The starting design was a 119-residue nanobody set against a patch of helices and loops on the human serine/threonine-protein phosphatase CPPED1. Every structure and binding effect described here was computed, not measured.

Target sequence: MSAAEAGGVFHRARGRTLAAFPAEKESEWKGPFYFILGADPQFGLIKAWSTGDCDNGGDEWEQEIRLTEQAVQAINKLNPKPKFFVLCGDLIHAMPGKPWRTEQTEDLKRVLRAVDRAIPLVLVSGNHDIGNTPTAETVEEFCRTWGDDYFSFWVGGVLFLVLNSQFYENPSKCPSLKQAQDQWLDEQLSIARQRHCQHAIVFQHIPLFLESIDEDDDYYFNLSKSTRKKLADKFIHAGVKVVFSGHYHRNAGGTYQNLDMVVSSAIGCQLGRDPHGLRVVVVTAEKIVHRYYSLDELSEKGIEDDLMDLIKKK

Starting binder: QVQLQESGGGLVQPGGSLRLSCAASGFYFDYHWMSWVRQAPGEGREWVSSISQKGEYKYYADSVKGRFTIARDNVKNTLYLLMDSLKSDDTAVYYCARLYYMGWQYDSWGQGTQVTVSS

Backbone model:
């Protein structure tokens, strides 16, 4: 374990793997288990959105700090502990090269250090973390700050894939990096098919679709129709059951054949009616069951009995 | 059709008060942040205040903090701006606007209501 990993929860993904979950210990079914998914803390967006100036980095993020602290406290109270906490992109608001980015990053690192040390963090890159048009430089900066932009890991016989979905949105300044992810992804999907893993689950920031595989292109909140169909078909062929995403700042999703697209609403700025919240995801041998909770609900009442029964069964 | 209609402007002396209203229709009002924006004669438009979907977050331009209060009534689909301690610099046409997710831009505007603070 590197000195950085020994002193904190950051820089966990390295070498396209996650050291918190050694593959030799996680290759066989050991569920049921659960994890917590959050999205879009996006330090800086609430104020920037309120003033209609989202391009200048966002100069206040006190509300996002408070909300993310509330999320961390809610997670830390959970018993049994979740296997991990995944943040599904847009960690901060200021894109590469914009003012306030360093300060937002430092404050998010500080807040995330309060997560219980027994709960590994899984960090997914979003368009604000890596840029709308990523370059080798912006990818390198993300990887230095947070760990690998794409990687896989096993938990109890379940394969988890973390993707840099910005390569599917705009690879124009980093085509070789997209090609490397494509080759790696094909290899991981082949492994999923060959090993007959209990489940395979994808995390990526940009949803494949918001409601239906056949919906119109949104040009920001979904992937293009040709791209999303190619990815969905690859995922389905490999037995991937669900893709979890953020980015939309609203709960959304749908099913294409046997693949669920689950879009989770934000910890930070809300663009719809959803409360600030987290998604509890329970993995059993047979199925993946998930539910979105407001931060207040989770803090005050914890996980509902029907989900807790699934988590605790033998 | 998104429709926004402002009212409540008028002529007032310095130190006076006004309450602006904006009636909204044609969309799910409580899904959206709403803003007040003003334009003084010969000037560009200036953001004044914004309020979140349920009113849990309220933001004000430095020039109006402590004097103006933004509010919304999601039953009546109405946005309000309570203006106290008015100054001559507050003279402007005041617009109600809906925030749009594509950039900072407002995608819908009302016709505006004139506020004049005579010195």
């Amino acid at each position: 374990m590197s000195a950085a990993e020994a002193g904190g929860v950051f820089h966990r993904a390295r070498g396209r793997t996650l050291a918190a979950f050694p593959a030799e210990k996680e290759s066989e079914w050991k569920g049921p288990f659960y994890f917590i998914l959050g999205a879009d803390p996006q330090f800086g967006l609430i104020k920037a959105w309120s003033t209609g100036d989202c391009d200048n980095g966002g100069d206040e993020w006190e509300q996002e700090i408070r909300l993310t602290e509330q999320a961390v406290q809610a997670i830390n109270k959970l018993n049994p502990k979740p296997k991990f906490f995944v943040l599904c992109g847009d960690l901060i608001h200021a894109m590469p090269g914009k003012p306030w980015r360093t300060e937002q990053t430092e404050d998010l690192k500080r807040v995330l250090r309060a997560v219980d040390r027994a709960i590994p963090l899984v960090l997914v890159s979003g368009n604000h973390d890596i840029g709308n048009t990523p370059t080798a430089e912006t990818v390198e900066e993300f990887c230095r700050t947070w760990g690998d932009d794409y990687f896989s890991f096993w938990v109890g016989g379940v394969l988890f894939l973390v993707l840099n979905s910005q390569f599917y949105e705009n690879p124009s300044k980093c085509p070789s990096l997209k090609q490397a992810q494509d080759q790696w992804l094909d290899e991981q999907l082949s492994i999923a098919r060959q090993r007959h893993c209990q489940h395979a689950i994808v995390f990526q920031h940009i949803p494949l679709f918001l409601e239906s595989i056949d919906e119109d292109d949104d040009y920001y909140f979904n992937l293009s129709k040709s791209t999303r169909k190619k990815l969905a078909d690859k995922f389905i062929h490999a037995g991937v059951k669900v893709v979890f995403s953020g980015h939309y700042h609203r709960n959304a999703g749908g099913t294409y054949q046997n693949l669920d697209m689950v879009v989770s609403s934000a910890i930070g700025c809300q663009l719809g009616r959803d409360p600030h919240g987290l998604r509890v995801v329970v993995v059993t041998a047979e199925k993946i069951v998930h539910r979105y909770y407001s931060l207040d609900e989770l803090s005050e009442k914890g996980i509902e009995d029907d989900l807790m029964d699934l988590i605790k069964k033998k | 059709q998104v429709q926004l209609q402002e009212s409540g402007g008028g002529l007032v002396q310095p130190g006076g008060s006004l309450r602006l209203s904006c009636a909204a229709s044609g969309f799910y009002f409580d899904y959206h942040w709403m803003s007040w924006v003003r334009q003084a004669p010969g000037e560009g438009r200036e953001w004044v205040s914004s309020i979140s979907q349920k009113g849990e977050y309220k933001y004000y331009a430095d020039s109006v903090k402590g004097r103006f209060t933004i509010a919304r009534d999601n039953v009546k689909n109405t946005l309000y701006l309570l203006m106290d301690s008015l100054k001559s610099d507050d003279t402007a046409v005041y617009y109600c606007a809906r925030l749009y997710y594509m950039g900072w831009q407002y995608d819908s505007w009302g016709q505006g209501t004139q506020v004049t603070v005579s010195s």

Numbering runs sequentially along each chain and follows no antibody scheme. The binder's Trp33, Trp47, Ser50, Tyr59 and Leu99 gathered around the target helix spanning Ile46 to Thr51, while its Tyr101 touched target Trp49 and Phe221. In the first binding loop, CDR1, Asp30 formed a salt bridge with target Arg273, and Tyr31 leaned on the same arginine. From CDR2, Gln53 hydrogen-bonded to the target backbone at Gln270 and Gly272, and Tyr57 reached target Gln63 and His276. This design was the first incumbent, the best so far, on which each mutant was built and against which it was judged.

Against the incumbent, Y57Q was predicted to leave the nanobody a far poorer binder. The tyrosine had rested against target Gln63 and His276 and hydrogen-bonded to the histidine. With glutamine, the binder could not be placed reliably. Glutamine can also form hydrogen bonds, so the ring's reach and flat surface were probably what was missed.

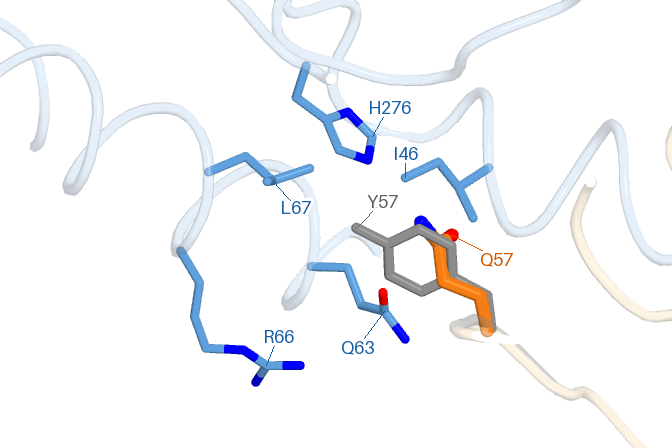
Y57Q near target Gln63, Leu67 and His276, with the old side chain gray, the new one orange and target residues blue. These views use one predicted model apiece and draw its polar contacts as dashes; some don't hold up in repeat predictions, and the text doesn't count them.

The Y28N mutant bound the target far worse in the prediction. Binder Tyr28, in CDR1, had made no consistent contact, yet with asparagine there was no dependable model of the complex. The contacts did not explain this result.

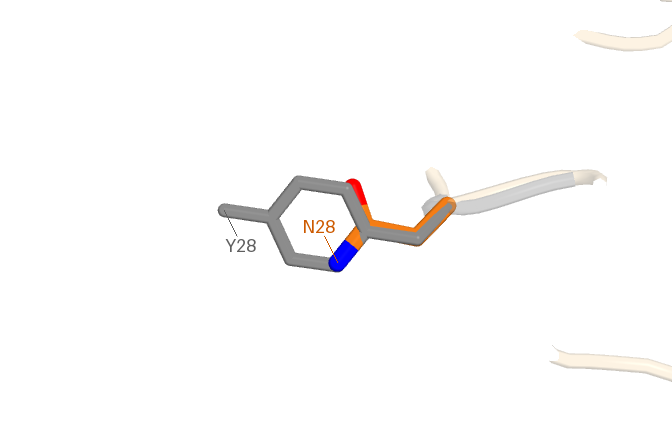
Y28N, with the old binder superimposed on the new pose.

Between Y28E and the incumbent, the predicted binding advantage went to the mutant. Glutamate formed a salt bridge with target Arg273, and this pairing of opposite charges was the likely benefit. Binder Tyr31 also gained contact with target Gly272, and binder Tyr57 with target Ile46. Y28E was carried forward.

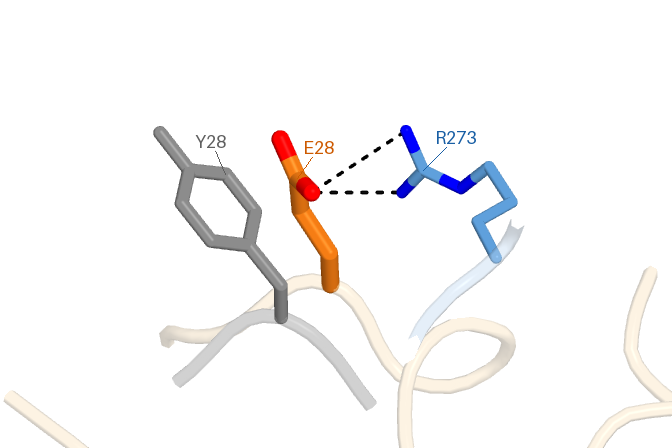
Y28E beside target Arg273.

Following Y59H+W104V, the modelled complex showed essentially unchanged binding. Binder Tyr59 had lain against target Ile46, Lys47 and Ser50; the smaller histidine kept only Ser50 but hydrogen-bonded to it. In CDR3, valine gave up Trp104's contacts with target Trp49 and Gly52. Binder Met102 meanwhile settled against target Leu45, Trp49 and Cys54, perhaps offsetting the losses. Neither change was kept.

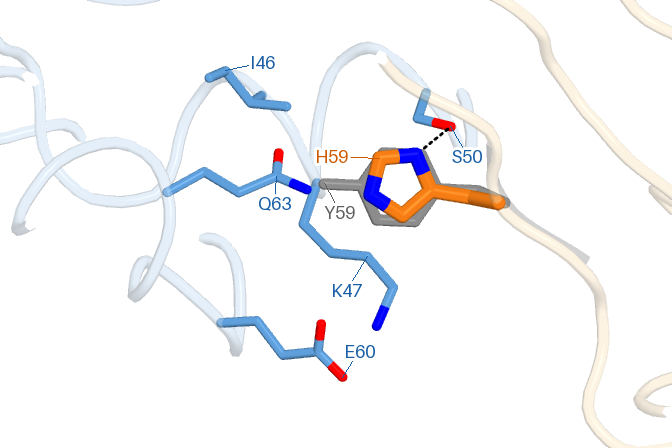
Y59H among target Ile46, Lys47 and Ser50.

For W33E+M102Q, the model expected binding to fall steeply. Binder Trp33 had covered target Ile46, Trp49 and Ser50, and binder Met102 had touched target Tyr220. The mutant found no convincing position on the target. Putting a charge against that largely nonpolar helix face was a plausible cause, though the two changes were not tested singly.

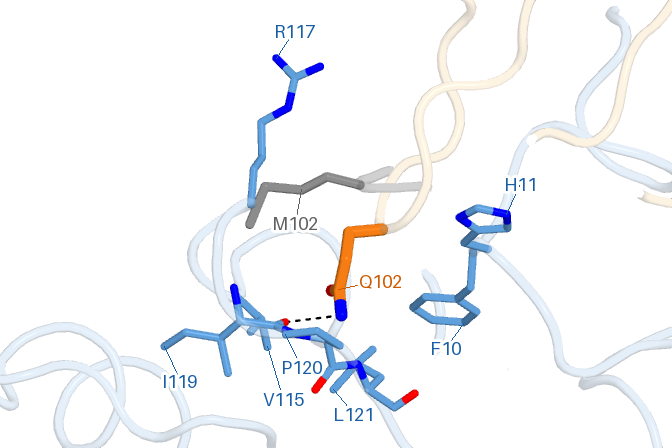
M102Q, with the old binder superimposed on the new pose and target residues including Phe10, His11 and Arg117.

The Y59H+M102Q substitutions were roughly neutral for predicted affinity. Binder His59 again hydrogen-bonded to target Ser50, this time retaining Lys47 too. Binder Gln102 kept methionine's contact with target Tyr220 and added Trp49, which binder Leu99 and Tyr101 no longer touched. The pair was not kept, but the tolerance of glutamine here cast further suspicion on W33E in the previous mutant.

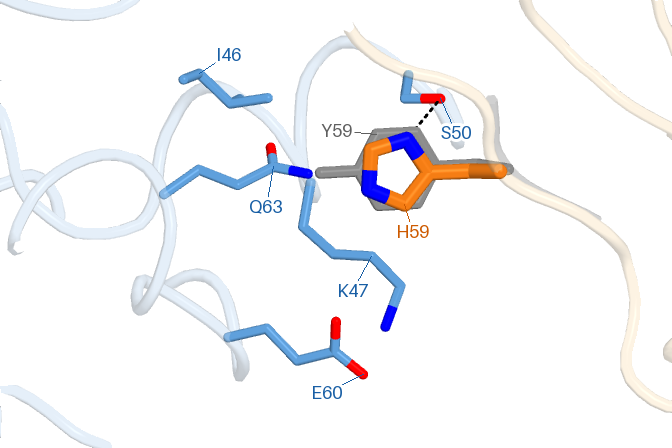
Y59H with target Ile46, Lys47, Ser50, Glu60 and Gln63.

Compared with the incumbent, M102R+Q105T was predicted to make a far better binder. Arg102 traded methionine's packing against target Tyr220 for a salt bridge with target Asp218. Thr105 hydrogen-bonded to the backbone of target Gly52, where glutamine had held no steady contact. Between them, binder Trp104 gained contacts with target Tyr220, Phe221 and Leu271. The new polar links may have seated the tryptophan on this hydrophobic surface, but neither change could be credited alone. Both were carried forward.

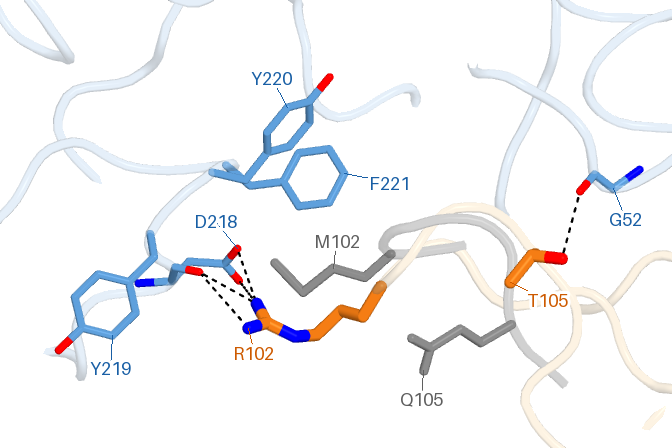
M102R+Q105T near target Gly52, Asp218, Tyr220 and Phe221.

The L99N mutant was computed to bind much more weakly. Asparagine still touched target Trp49, as leucine had, but a polar amide is probably a poorer partner for that ring and is costly to shield from water. The binder's framework residue Trp47 also lost its packing and hydrogen bond with target Ser50.

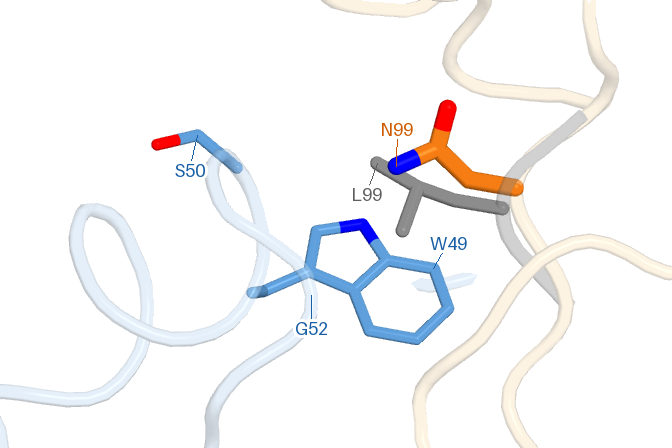
L99N beside target Trp49, Ser50 and Gly52.

In Y57S versus the incumbent, predicted binding favored the incumbent. Serine hydrogen-bonded to target Gln63 but gave up the ring's packing and all contact with target His276. As with glutamine at this position, a polar group apparently could not stand in for tyrosine.

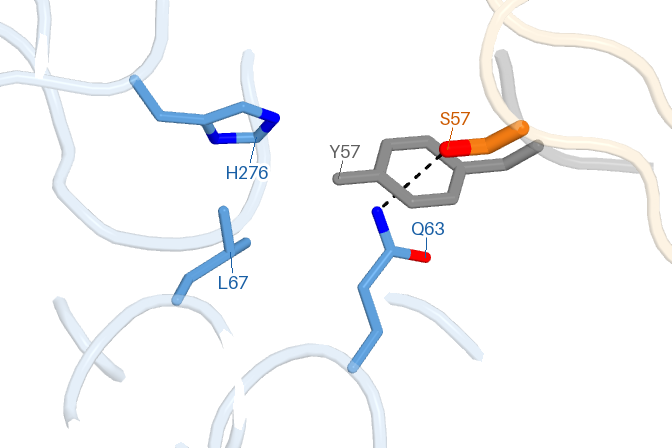
Y57S near target Gln63, Leu67 and His276.

After Y106N, the modelled complex showed impaired binding. Binder Tyr106 had hydrogen-bonded to the backbone of target Thr51 and lain against Gly52, whereas asparagine made no lasting contact. The salt bridge from binder Arg102 to target Asp218 also disappeared, suggesting that the disturbance spread along CDR3.

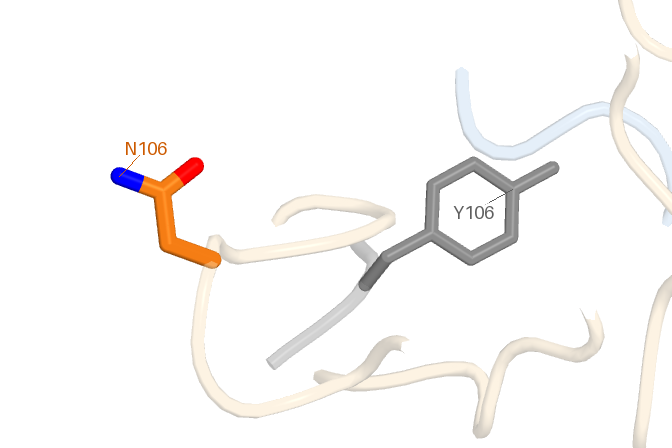
Y106N, with the old binder superimposed on the new pose.

For Y106F, the model expected binding to rise. Phenylalanine, lacking tyrosine's hydroxyl, lost the hydrogen bond but packed against both target Thr51 and Gly52. Binder Tyr31, Leu99 and Thr105 added packing with target Arg250, Ser50 and Gly52, respectively. Read alongside Y106N, this suggested that the ring mattered more here than hydrogen bonding. Y106F was carried forward.

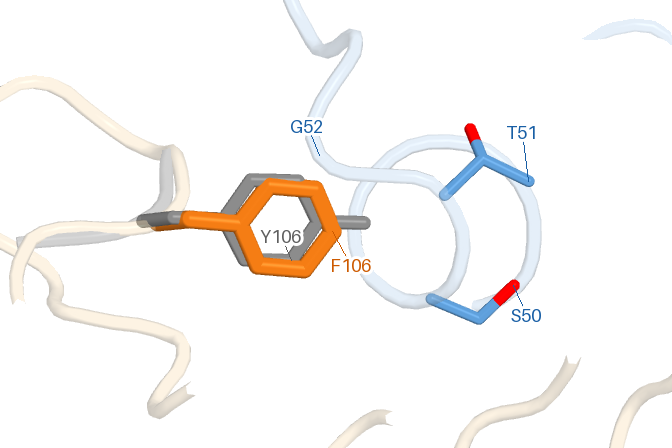
Y106F beside target Ser50, Thr51 and Gly52.

The L99W substitution sharply reduced predicted affinity. Leucine had sat against target Trp49 and Ser50; tryptophan reached Trp49, Thr51 and Gly52 and hydrogen-bonded to the Trp49 backbone. However, binder Tyr101 and Trp104 both came away from target Phe221. The bulky ring may have won its own contacts by displacing the rest of the loop.

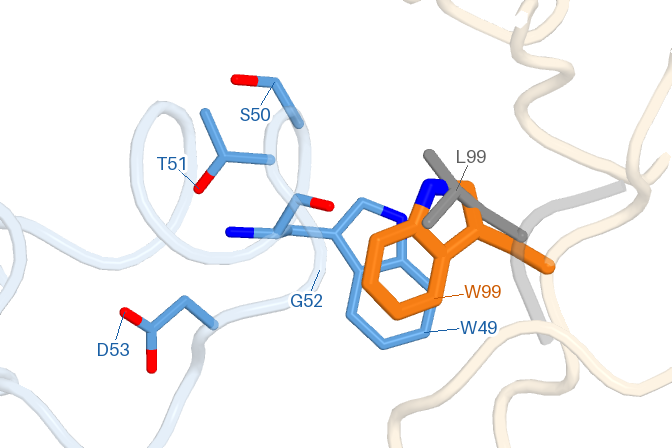
L99W among target Trp49, Ser50, Thr51 and Gly52.

Against the incumbent, Y31T+Y100I was predicted to leave a much poorer binder. Binder Tyr31 had spanned target Arg250, Gly272 and Arg273, while threonine reached only Arg273. Binder position 100 merely grazed target Trp49 before and after. The visible loss pointed to position 31, although Y100I could also have altered the shape of CDR3.

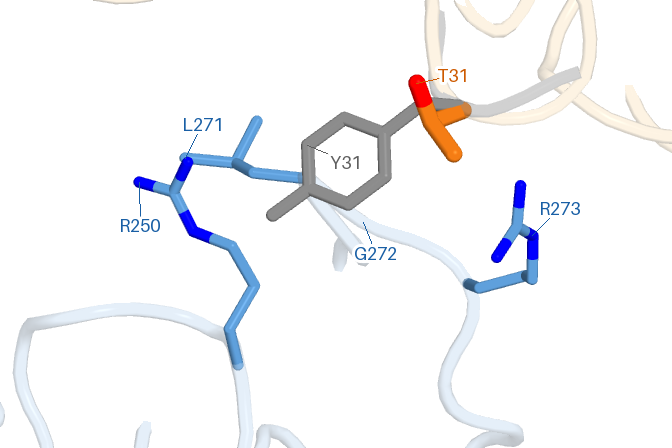
Y31T near target Arg250, Gly272 and Arg273.

The Y31D mutant bound the target worse in the prediction. Aspartate stayed against target Gly272, formed a salt bridge with Arg250 and hydrogen-bonded to the Arg273 backbone. But the ring's packing against both arginines was gone, as was the salt bridge from binder Glu28 to target Arg273. One new charge pair seemingly did not repay those losses.

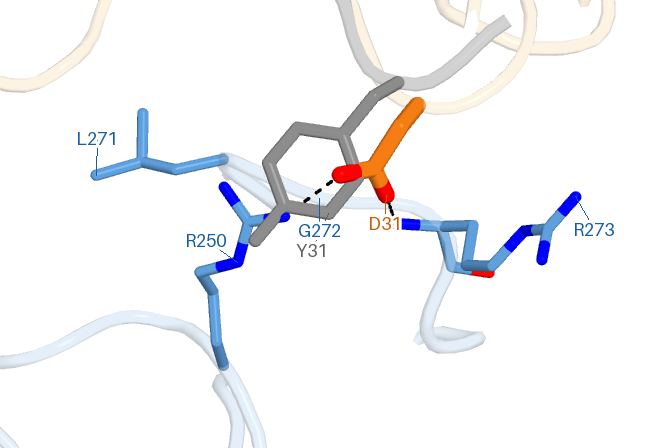
Y31D with target Arg250, Leu271, Gly272 and Arg273.

The best design overall was therefore Y28E+M102R+Q105T+Y106F, which had a confidently modelled interface and was predicted to bind far better than the start.

Final binder: QVQLQESGGGLVQPGGSLRLSCAASGFEFDYHWMSWVRQAPGEGREWVSSISQKGEYKYYADSVKGRFTIARDNVKNTLYLLMDSLKSDDTAVYYCARLYYRGWTFDSWGQGTQVTVSS

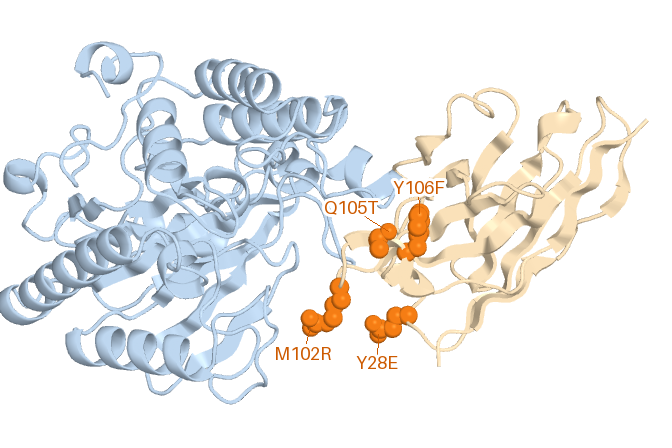
The final complex, with the target pale blue, the binder pale orange and side chains that differ from the start as orange spheres.

The predictions favored a binder that covered the target's Trp49 helix and nearby loops with aromatic and nonpolar side chains: Trp33, a medium-sized leucine at 99, phenylalanine at 106 and, in the final arrangement, Trp104. They favored tyrosine at binder position 57, against target His276, and at 31, against target Arg250 and Arg273. Around these, the best design paired its acidic Glu28 and Asp30 with target Arg273, its basic Arg102 with target Asp218, and its small, polar Thr105 with the target's Gly52 backbone. Binder position 59 accepted histidine in both combinations tried. The predictions disfavored smaller polar residues at 31, 57 and 106, asparagine at 28, polarity or extra bulk at 99, and probably a charge at 33. A new hydrogen bond or salt bridge was no assurance of improvement when it came at the cost of neighboring contacts.